# Shaping a nanobody against a DUF956 family protein

The target is a DUF956 family protein from Lentilactobacillus: MNKLLKFQTHNPLNQFVEKQVNANLFVNQLTAMAGSLTLGNTGVEFERQFKNGFIQIPYSEIKSVEVQIIFKKFYRGIFIETNEGQRFNFVTSKTKDLVHVFNRKLPSGKVKRYVHKKKARQ

The starting nanobody, numbered sequentially along its chain, is: QVQLVESGGGLVQAGGSLRLSCVVSGSLSGAIAMGWYRQAPGKQRELVAAITTDGTTEYVDSVKGRFTISKDNAKKTVYLQMNSLKPEDTADYFCNLKFGSRVIFLVWGQGTQVTVSS

This is the structural model for those sequences.
């Protein structure tokens, strides 16, 4: 998209909120930014604490949601990968609640378990 | 992480000029545009000027011909040259950085105050 007016518009993505949770956005393994994560009728919104940034991801732009499960039962968070190639890691104690919403909002097969691929490089 | 630091604000008389700077620290990978927004007391934050990574610019009508956005890729810096300043230009000025077009991911600086006295 080359029209800057659409780029600068900050219209709400959602008209209705289905789930809103506190979450941390991890920008790398050591740095996290706290904020409010909202799943609504049209997509995912995240507003950073102190209003120094935000993210809007329409459900139609989600390539996958990978669910982080540790110790076979602890739901740590999610990775959202977008069609444009962005990857966001949200960590929250409410991960199961988010998964229930994503399962209703996304086509079958887009919600899957995160698989660590460190050894696959060999 | 990406951080934006604005500078160059201050008190200036109407008709005067100021040059704002926004220095980016961190990665610009995936960035598509940089911009300047302003927020006057009691008002919503509004776009002032934007520049895409390929150099296309856009301005709100009230500043066209008076303000110029530019960038220096080597210094990772975005500038706003403000000429013929009016009291209506008084606001906090914020730099931002946009990643993605259909997915919106915005980062803001902390702002720099511009006050234009009559």
């Amino acid at each position: 998209m080359n029209k800057l007016l659409k780029f600068q518009t900050h219209n709400p993505l959602n008209q209705f909120v289905e789930k809103q949770v506190n979450a941390n956005l991890f920008v790398n393994q050591l740095t996290a930014m706290a904020g409010s994560l909202t799943l609504g009728n049209t997509g995912v919104e995240f507003e950073r604490q102190f209003k120094n940034g935000f993210i809007q991801i329409p459900y139609s732009e989600i390539k996958s949601v990978e669910v982080q499960i540790i110790f076979k039962k602890f739901y740590r968070g999610i990775f959202i990968e977008t069609n444009e190639g962005q990857r966001f890691n949200f960590v929250t104690s409410k991960t199961k609640d988010l998964v229930h919403v994503f399962n209703r909002k996304l086509p079958s097969g887009k919600v899957k378990r995160y698989v660590h691929k460190k050894k696959a490089r060999q | 992480q990406v951080q934006l630091v604005e500078s160059g604000g201050g008190l200036v008389q109407a008709g005067g000029s100021l040059r704002l700077s926004c220095v980016v620290s961190g990665s610009l990978s995936g960035a598509i545009a940089m911009g300047w927004y302003r927020q006057a007391p009691g008002k919503q934050r509004e776009l002032v000027a934007a520049i895409t990574t390929d150099g296309t610019t856009e301005y709100v009508d009230s500043v066209k011909g008076r303000f110029t956005i530019s960038k220096d890729n080597a210094k990772k810096t975005v500038y706003l040259q403000m000429n013929s300043l009016k009291p209506e230009d008084t606001a906090d000025y914020f730099c931002n950085l946009k990643f993605g077009s259909r997915v919106i991911f915005l980062v803001w600086g902390q702002g720099t105050q511009v006050t234009v006295s009559s």

Structures and outcomes alike are computed rather than measured, so every statement about binding is a prediction from a modeled interface.

## CDR3 and its neighbors

The first variant makes the change I104M in the binder's CDR3, and predicted binding is stronger. Both residues lie against target F54 and form a backbone-to-backbone hydrogen bond with target Q56. Methionine, which is unbranched and more flexible, gives up isoleucine's additional packing against Q56, so the contacts do not explain the gain. This variant becomes the running best.

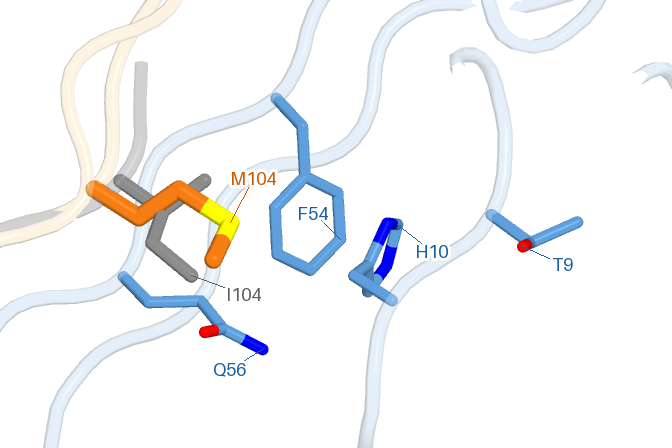
I104M beside target T9, H10, F54 and Q56, with the old side chain gray, the new one orange and target residues blue. Throughout, dashed lines are the polar contacts of just the one model drawn; a bond that most other predictions lack is treated as absent in the text.

With K98R, also in CDR3, computed binding goes down sharply. Lysine hydrogen-bonds to the backbone of target F7 and T9. Arginine still touches F7 but bonds to the backbone of target K6 instead, and binder L47 loses target Q8. The charge is unchanged, which suggests that geometry matters here. K98 stays.

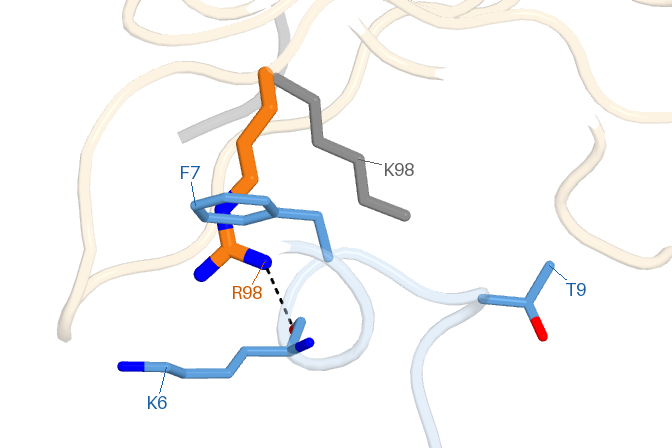
K98R with target K6, F7 and T9.

Combining G35A in CDR1 with S101Y in CDR3 is expected to reduce affinity, and neither is kept. Y101 gains a backbone hydrogen bond to target E84, while A35 loses glycine's faint contact with target F7. The binder settles differently, and its K98 no longer bonds to target T9. Either change could be responsible.

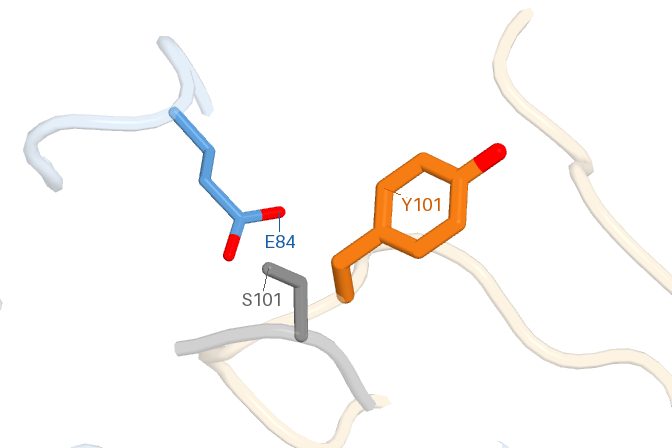
S101Y beside target E84.

F105S in CDR3 makes predicted binding much weaker. The phenylalanine ring sits against target I55, Q86 and F88, whereas the serine variant cannot be placed reliably on the target. A small polar side chain probably leaves this largely hydrophobic patch uncovered.

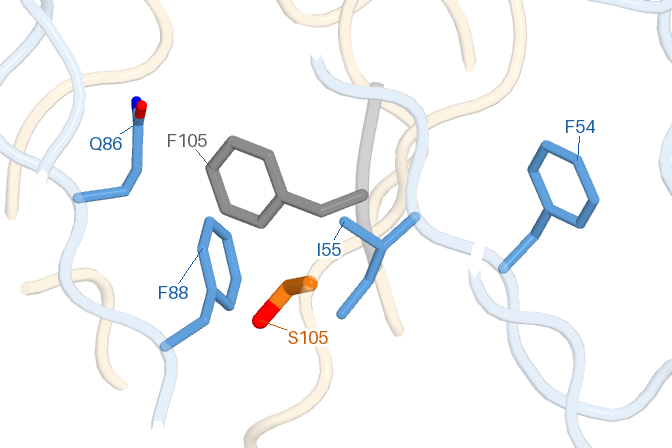
F105S laid onto the earlier design's pose, with target F54, I55, Q86 and F88.

Next door, L106A decreases predicted affinity. Leucine rests against target G53. Alanine loses that contact, although its backbone pairs with that of target F54. The hydrogen bond apparently does not make up for the lost bulk, and the running best still carries only I104M.

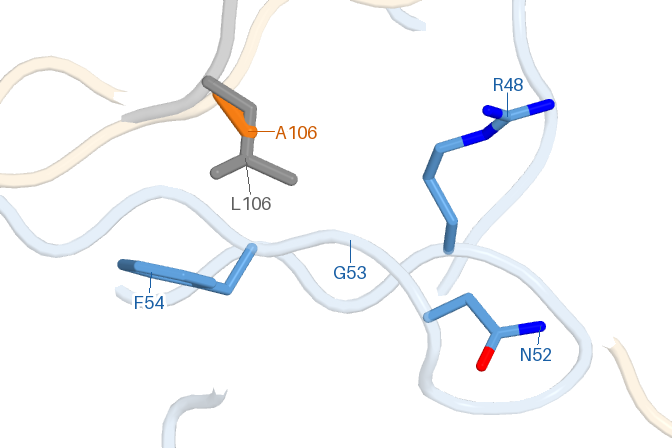
L106A with target R48, N52, G53 and F54.

## CDR2, CDR3 and the surfaces they face

A variant with A33G in CDR1, E58D in CDR2 and the reversion M104I has weaker predicted binding. Without its methyl group, binder residue 33 only grazes target F7. Binder E58 lies along target L5 and K6 and hydrogen-bonds to the backbone of K6 and F7, whereas the shorter aspartate meets target L4 and the backbone of M1. The reversion also undoes an earlier gain, so the loss has several possible sources.

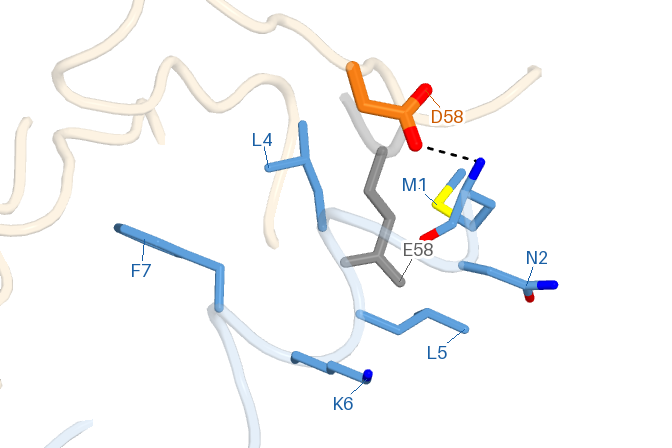
E58D with target M1, N2, L4, L5, K6 and F7.

When E58N, K98L and R102D come together, computed binding goes down steeply. No dependable bound arrangement emerges. In the running best, CDR3 residue R102 forms salt bridges with target E61 and E84, which aspartate would likely repel. Leucine also cannot supply the side-chain hydrogen bonds of binder K98, so charge reversal is only one candidate cause.

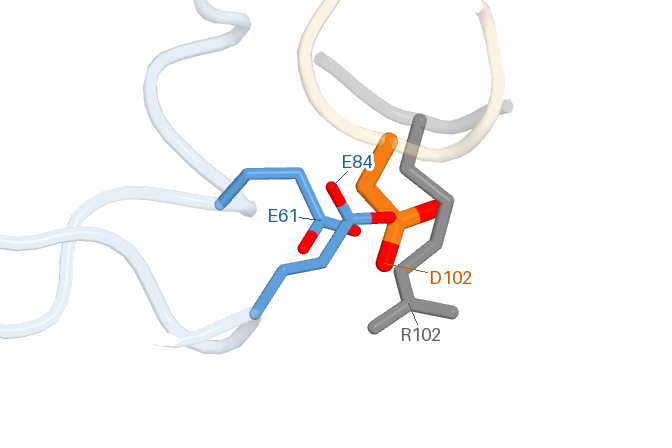
R102D laid onto the earlier design's pose, with target E61 and E84.

Y59I in CDR2, joined by N96G and V103L in CDR3, is expected to reduce affinity greatly. The binder's placement becomes uncertain. Its Y59 and N96 only brush target L5 and F7, respectively, while V103 nestles among target I57, E61, T82 and E84. Leucine may crowd that site, though the other changes could disturb the nanobody's own shape.

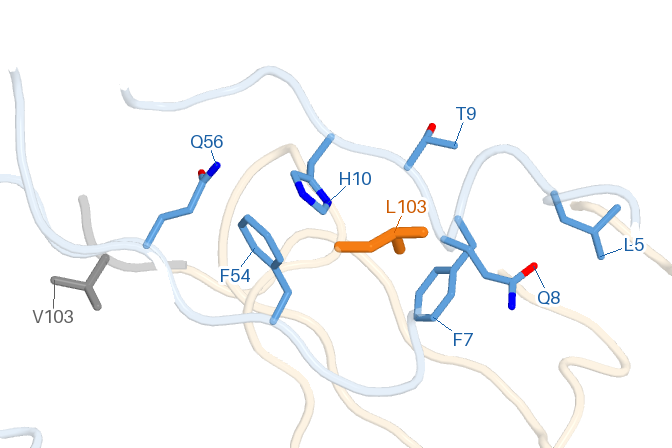
V103L laid onto the earlier design's pose, with target residues including F7, T9, F54 and Q56.

Predicted affinity decreases with F105W. Tryptophan keeps target I55 and F88 but loses Q86. Elsewhere, binder Y37 gains a hydrogen bond to target F7 while binder K98 loses its bond to target T9. The larger ring seems to fit only with adjustments across the interface.

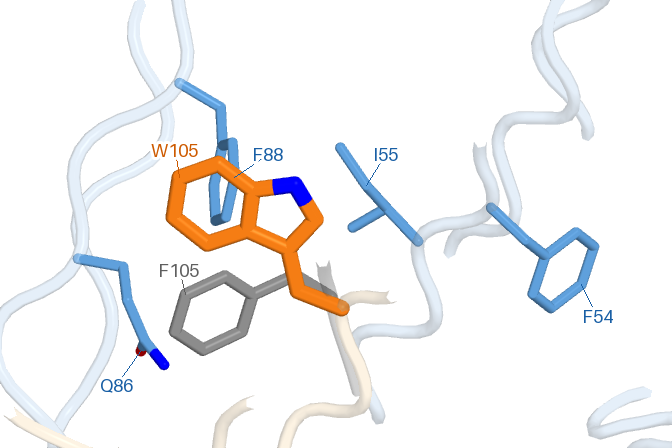
F105W with target F54, I55, Q86 and F88.

In CDR2, A50I weakens predicted binding. Alanine already touches target F7, and isoleucine adds target L4, but framework residue Q44 loses target F50. The added bulk may nudge the binder away from a better overall fit.

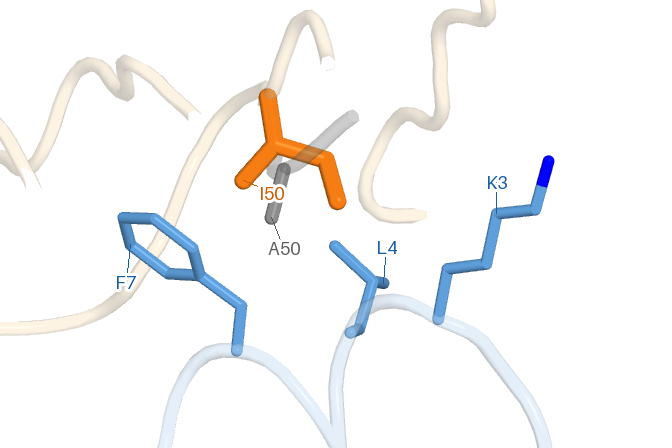
A50I with target K3, L4 and F7.

F105Y adds a hydroxyl to the CDR3 ring, and computed binding goes down. Tyrosine meets the same target residues, I55, Q86 and F88, so the contacts offer no explanation. One possibility is the cost of putting a polar group in hydrophobic surroundings.

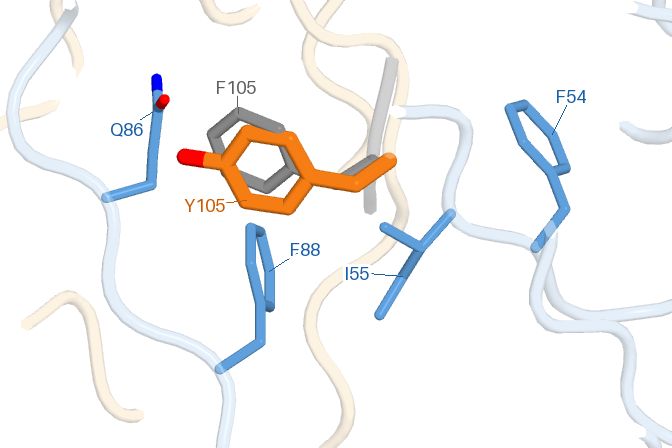
F105Y with target F54, I55, Q86 and F88.

For E58L, predicted binding is far weaker. Leucine lies against target L4 and F7 but cannot make glutamate's hydrogen bonds to the target backbone, and binder K98 loses its bond to target T9. In this sequence background, the new hydrophobic contacts appear to be a poor exchange.

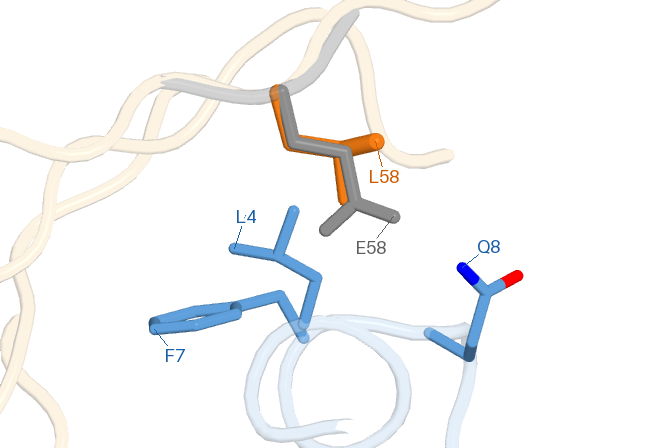
E58L with target L4, F7 and Q8, the old binder laid onto the new pose.

V103K brings a large decrease in predicted affinity. Valine fits against target I57, E61, T82 and E84, but with lysine the model finds no convincing complex. Despite the nearby glutamates, this site probably prefers a compact side chain, which also fits the variant containing V103L. I104M remains the only change carried forward.

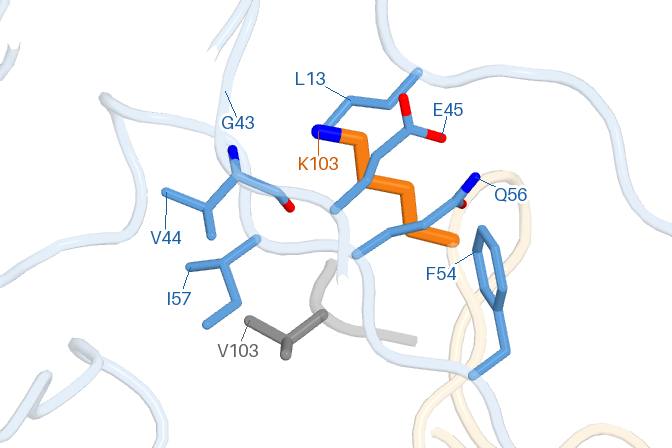
V103K laid onto the earlier design's pose, with target residues including E45, F54, Q56 and I57.

## The target's N-terminal helix and the surrounding binder loops

E58V, K98R and S101H together are expected to enhance affinity. Binder V58 meets target L4 and F7, R98 bonds to the backbone of target K6, and H101 makes a backbone hydrogen bond to target E84. The nanobody also repositions: its framework Y37 bonds to the backbone of target F7 and touches T9, while its Q44 moves from target F50 to H10.

K98R alone is strongly unfavorable, as is leucine at 58, which touches the same residues as valine. The effects therefore seem to depend on context, and no single change can take the credit. All three enter the running best.

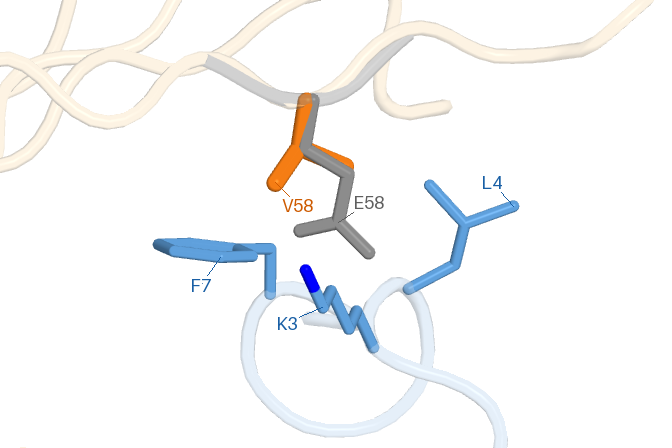
E58V with target K3, L4 and F7, the old binder laid onto the new pose.

With S29F in CDR1, computed binding goes up. Neither serine nor phenylalanine makes lasting contact with the target, although binder M104 now reaches target T9. An indirect effect on loop shape is possible, but the contacts do not establish one. F29 is kept.

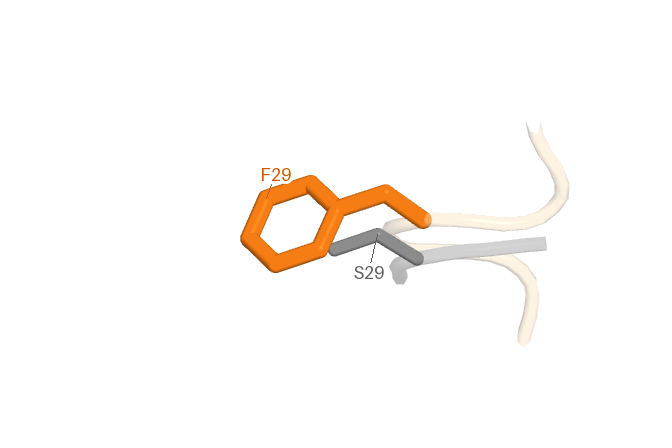
S29F, with no target residue close enough to be drawn.

Pairing Y59T with H101E increases predicted affinity. Binder E101 retains the backbone hydrogen bond to target E84 and adds a salt bridge with target K6, while T59 gives up a marginal contact with target L4. Binder V2 and F99 also engage target Q29, with V2 pairing backbone to backbone. The new charge pair is a plausible contributor, though it is not tested alone. Both changes join the running best.

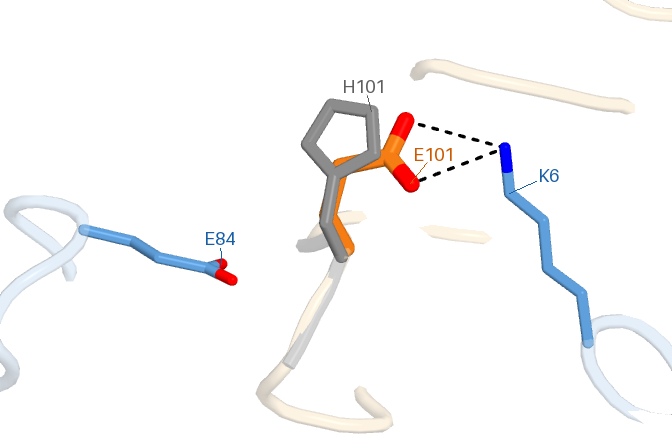
H101E with target K6 and E84.

The CDR3 changes F99W, F105L and L106F make predicted binding much weaker. In the running best, binder F99 touches target Q29, F105 sits among target V27, Q29, L30, I55 and F88, and L106 contacts target T9 and F54. The variant has no well-defined placement. All three side chains stay hydrophobic, so shape is the likelier problem, though their effects cannot be separated. None is kept.

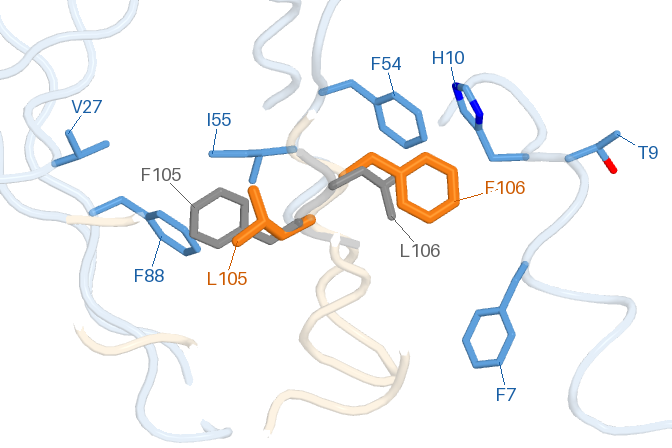
F105L and L106F with target F7, T9, H10, V27, F54, I55 and F88.

## The whole interface

The overall best design carries S29F, E58V, Y59T, K98R, S101E and I104M. Its interface is modeled with confidence, and its predicted binding is far stronger than that of the starting nanobody.

Its sequence is: QVQLVESGGGLVQAGGSLRLSCVVSGSLFGAIAMGWYRQAPGKQRELVAAITTDGTTVTVDSVKGRFTISKDNAKKTVYLQMNSLKPEDTADYFCNLRFGERVMFLVWGQGTQVTVSS

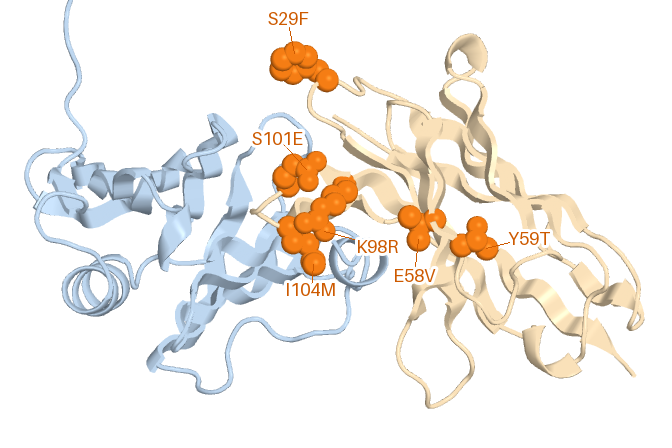
The final complex, with the target pale blue, the binder pale orange and side chains that differ from the start as orange spheres.

The predictions favor a CDR3 that pairs its backbone with target F54 and Q56 and presents well-fitted hydrophobic side chains: compact valine at 103, methionine at 104, phenylalanine at 105 against target I55 and F88, and leucine at 106. Beside this stretch, the best design matches charges, with binder R102 facing target E61 and E84, and binder E101 facing target K6.

At the target's N-terminal helix, the predictions favor surrounding F7 with modest nonpolar side chains, including binder A33, A50 and V58, while binder Y37 and R98 hydrogen-bond to the target backbone. V58 and R98 are supported only together and alongside a change at 101. Away from the contact surface, phenylalanine is preferred to serine at binder position 29.

The changes to avoid in the binder, by these predictions, are replacing F105, lengthening or charging V103, trimming L106, enlarging A50, altering E58 or K98 in isolation, and probably placing an acid at 102.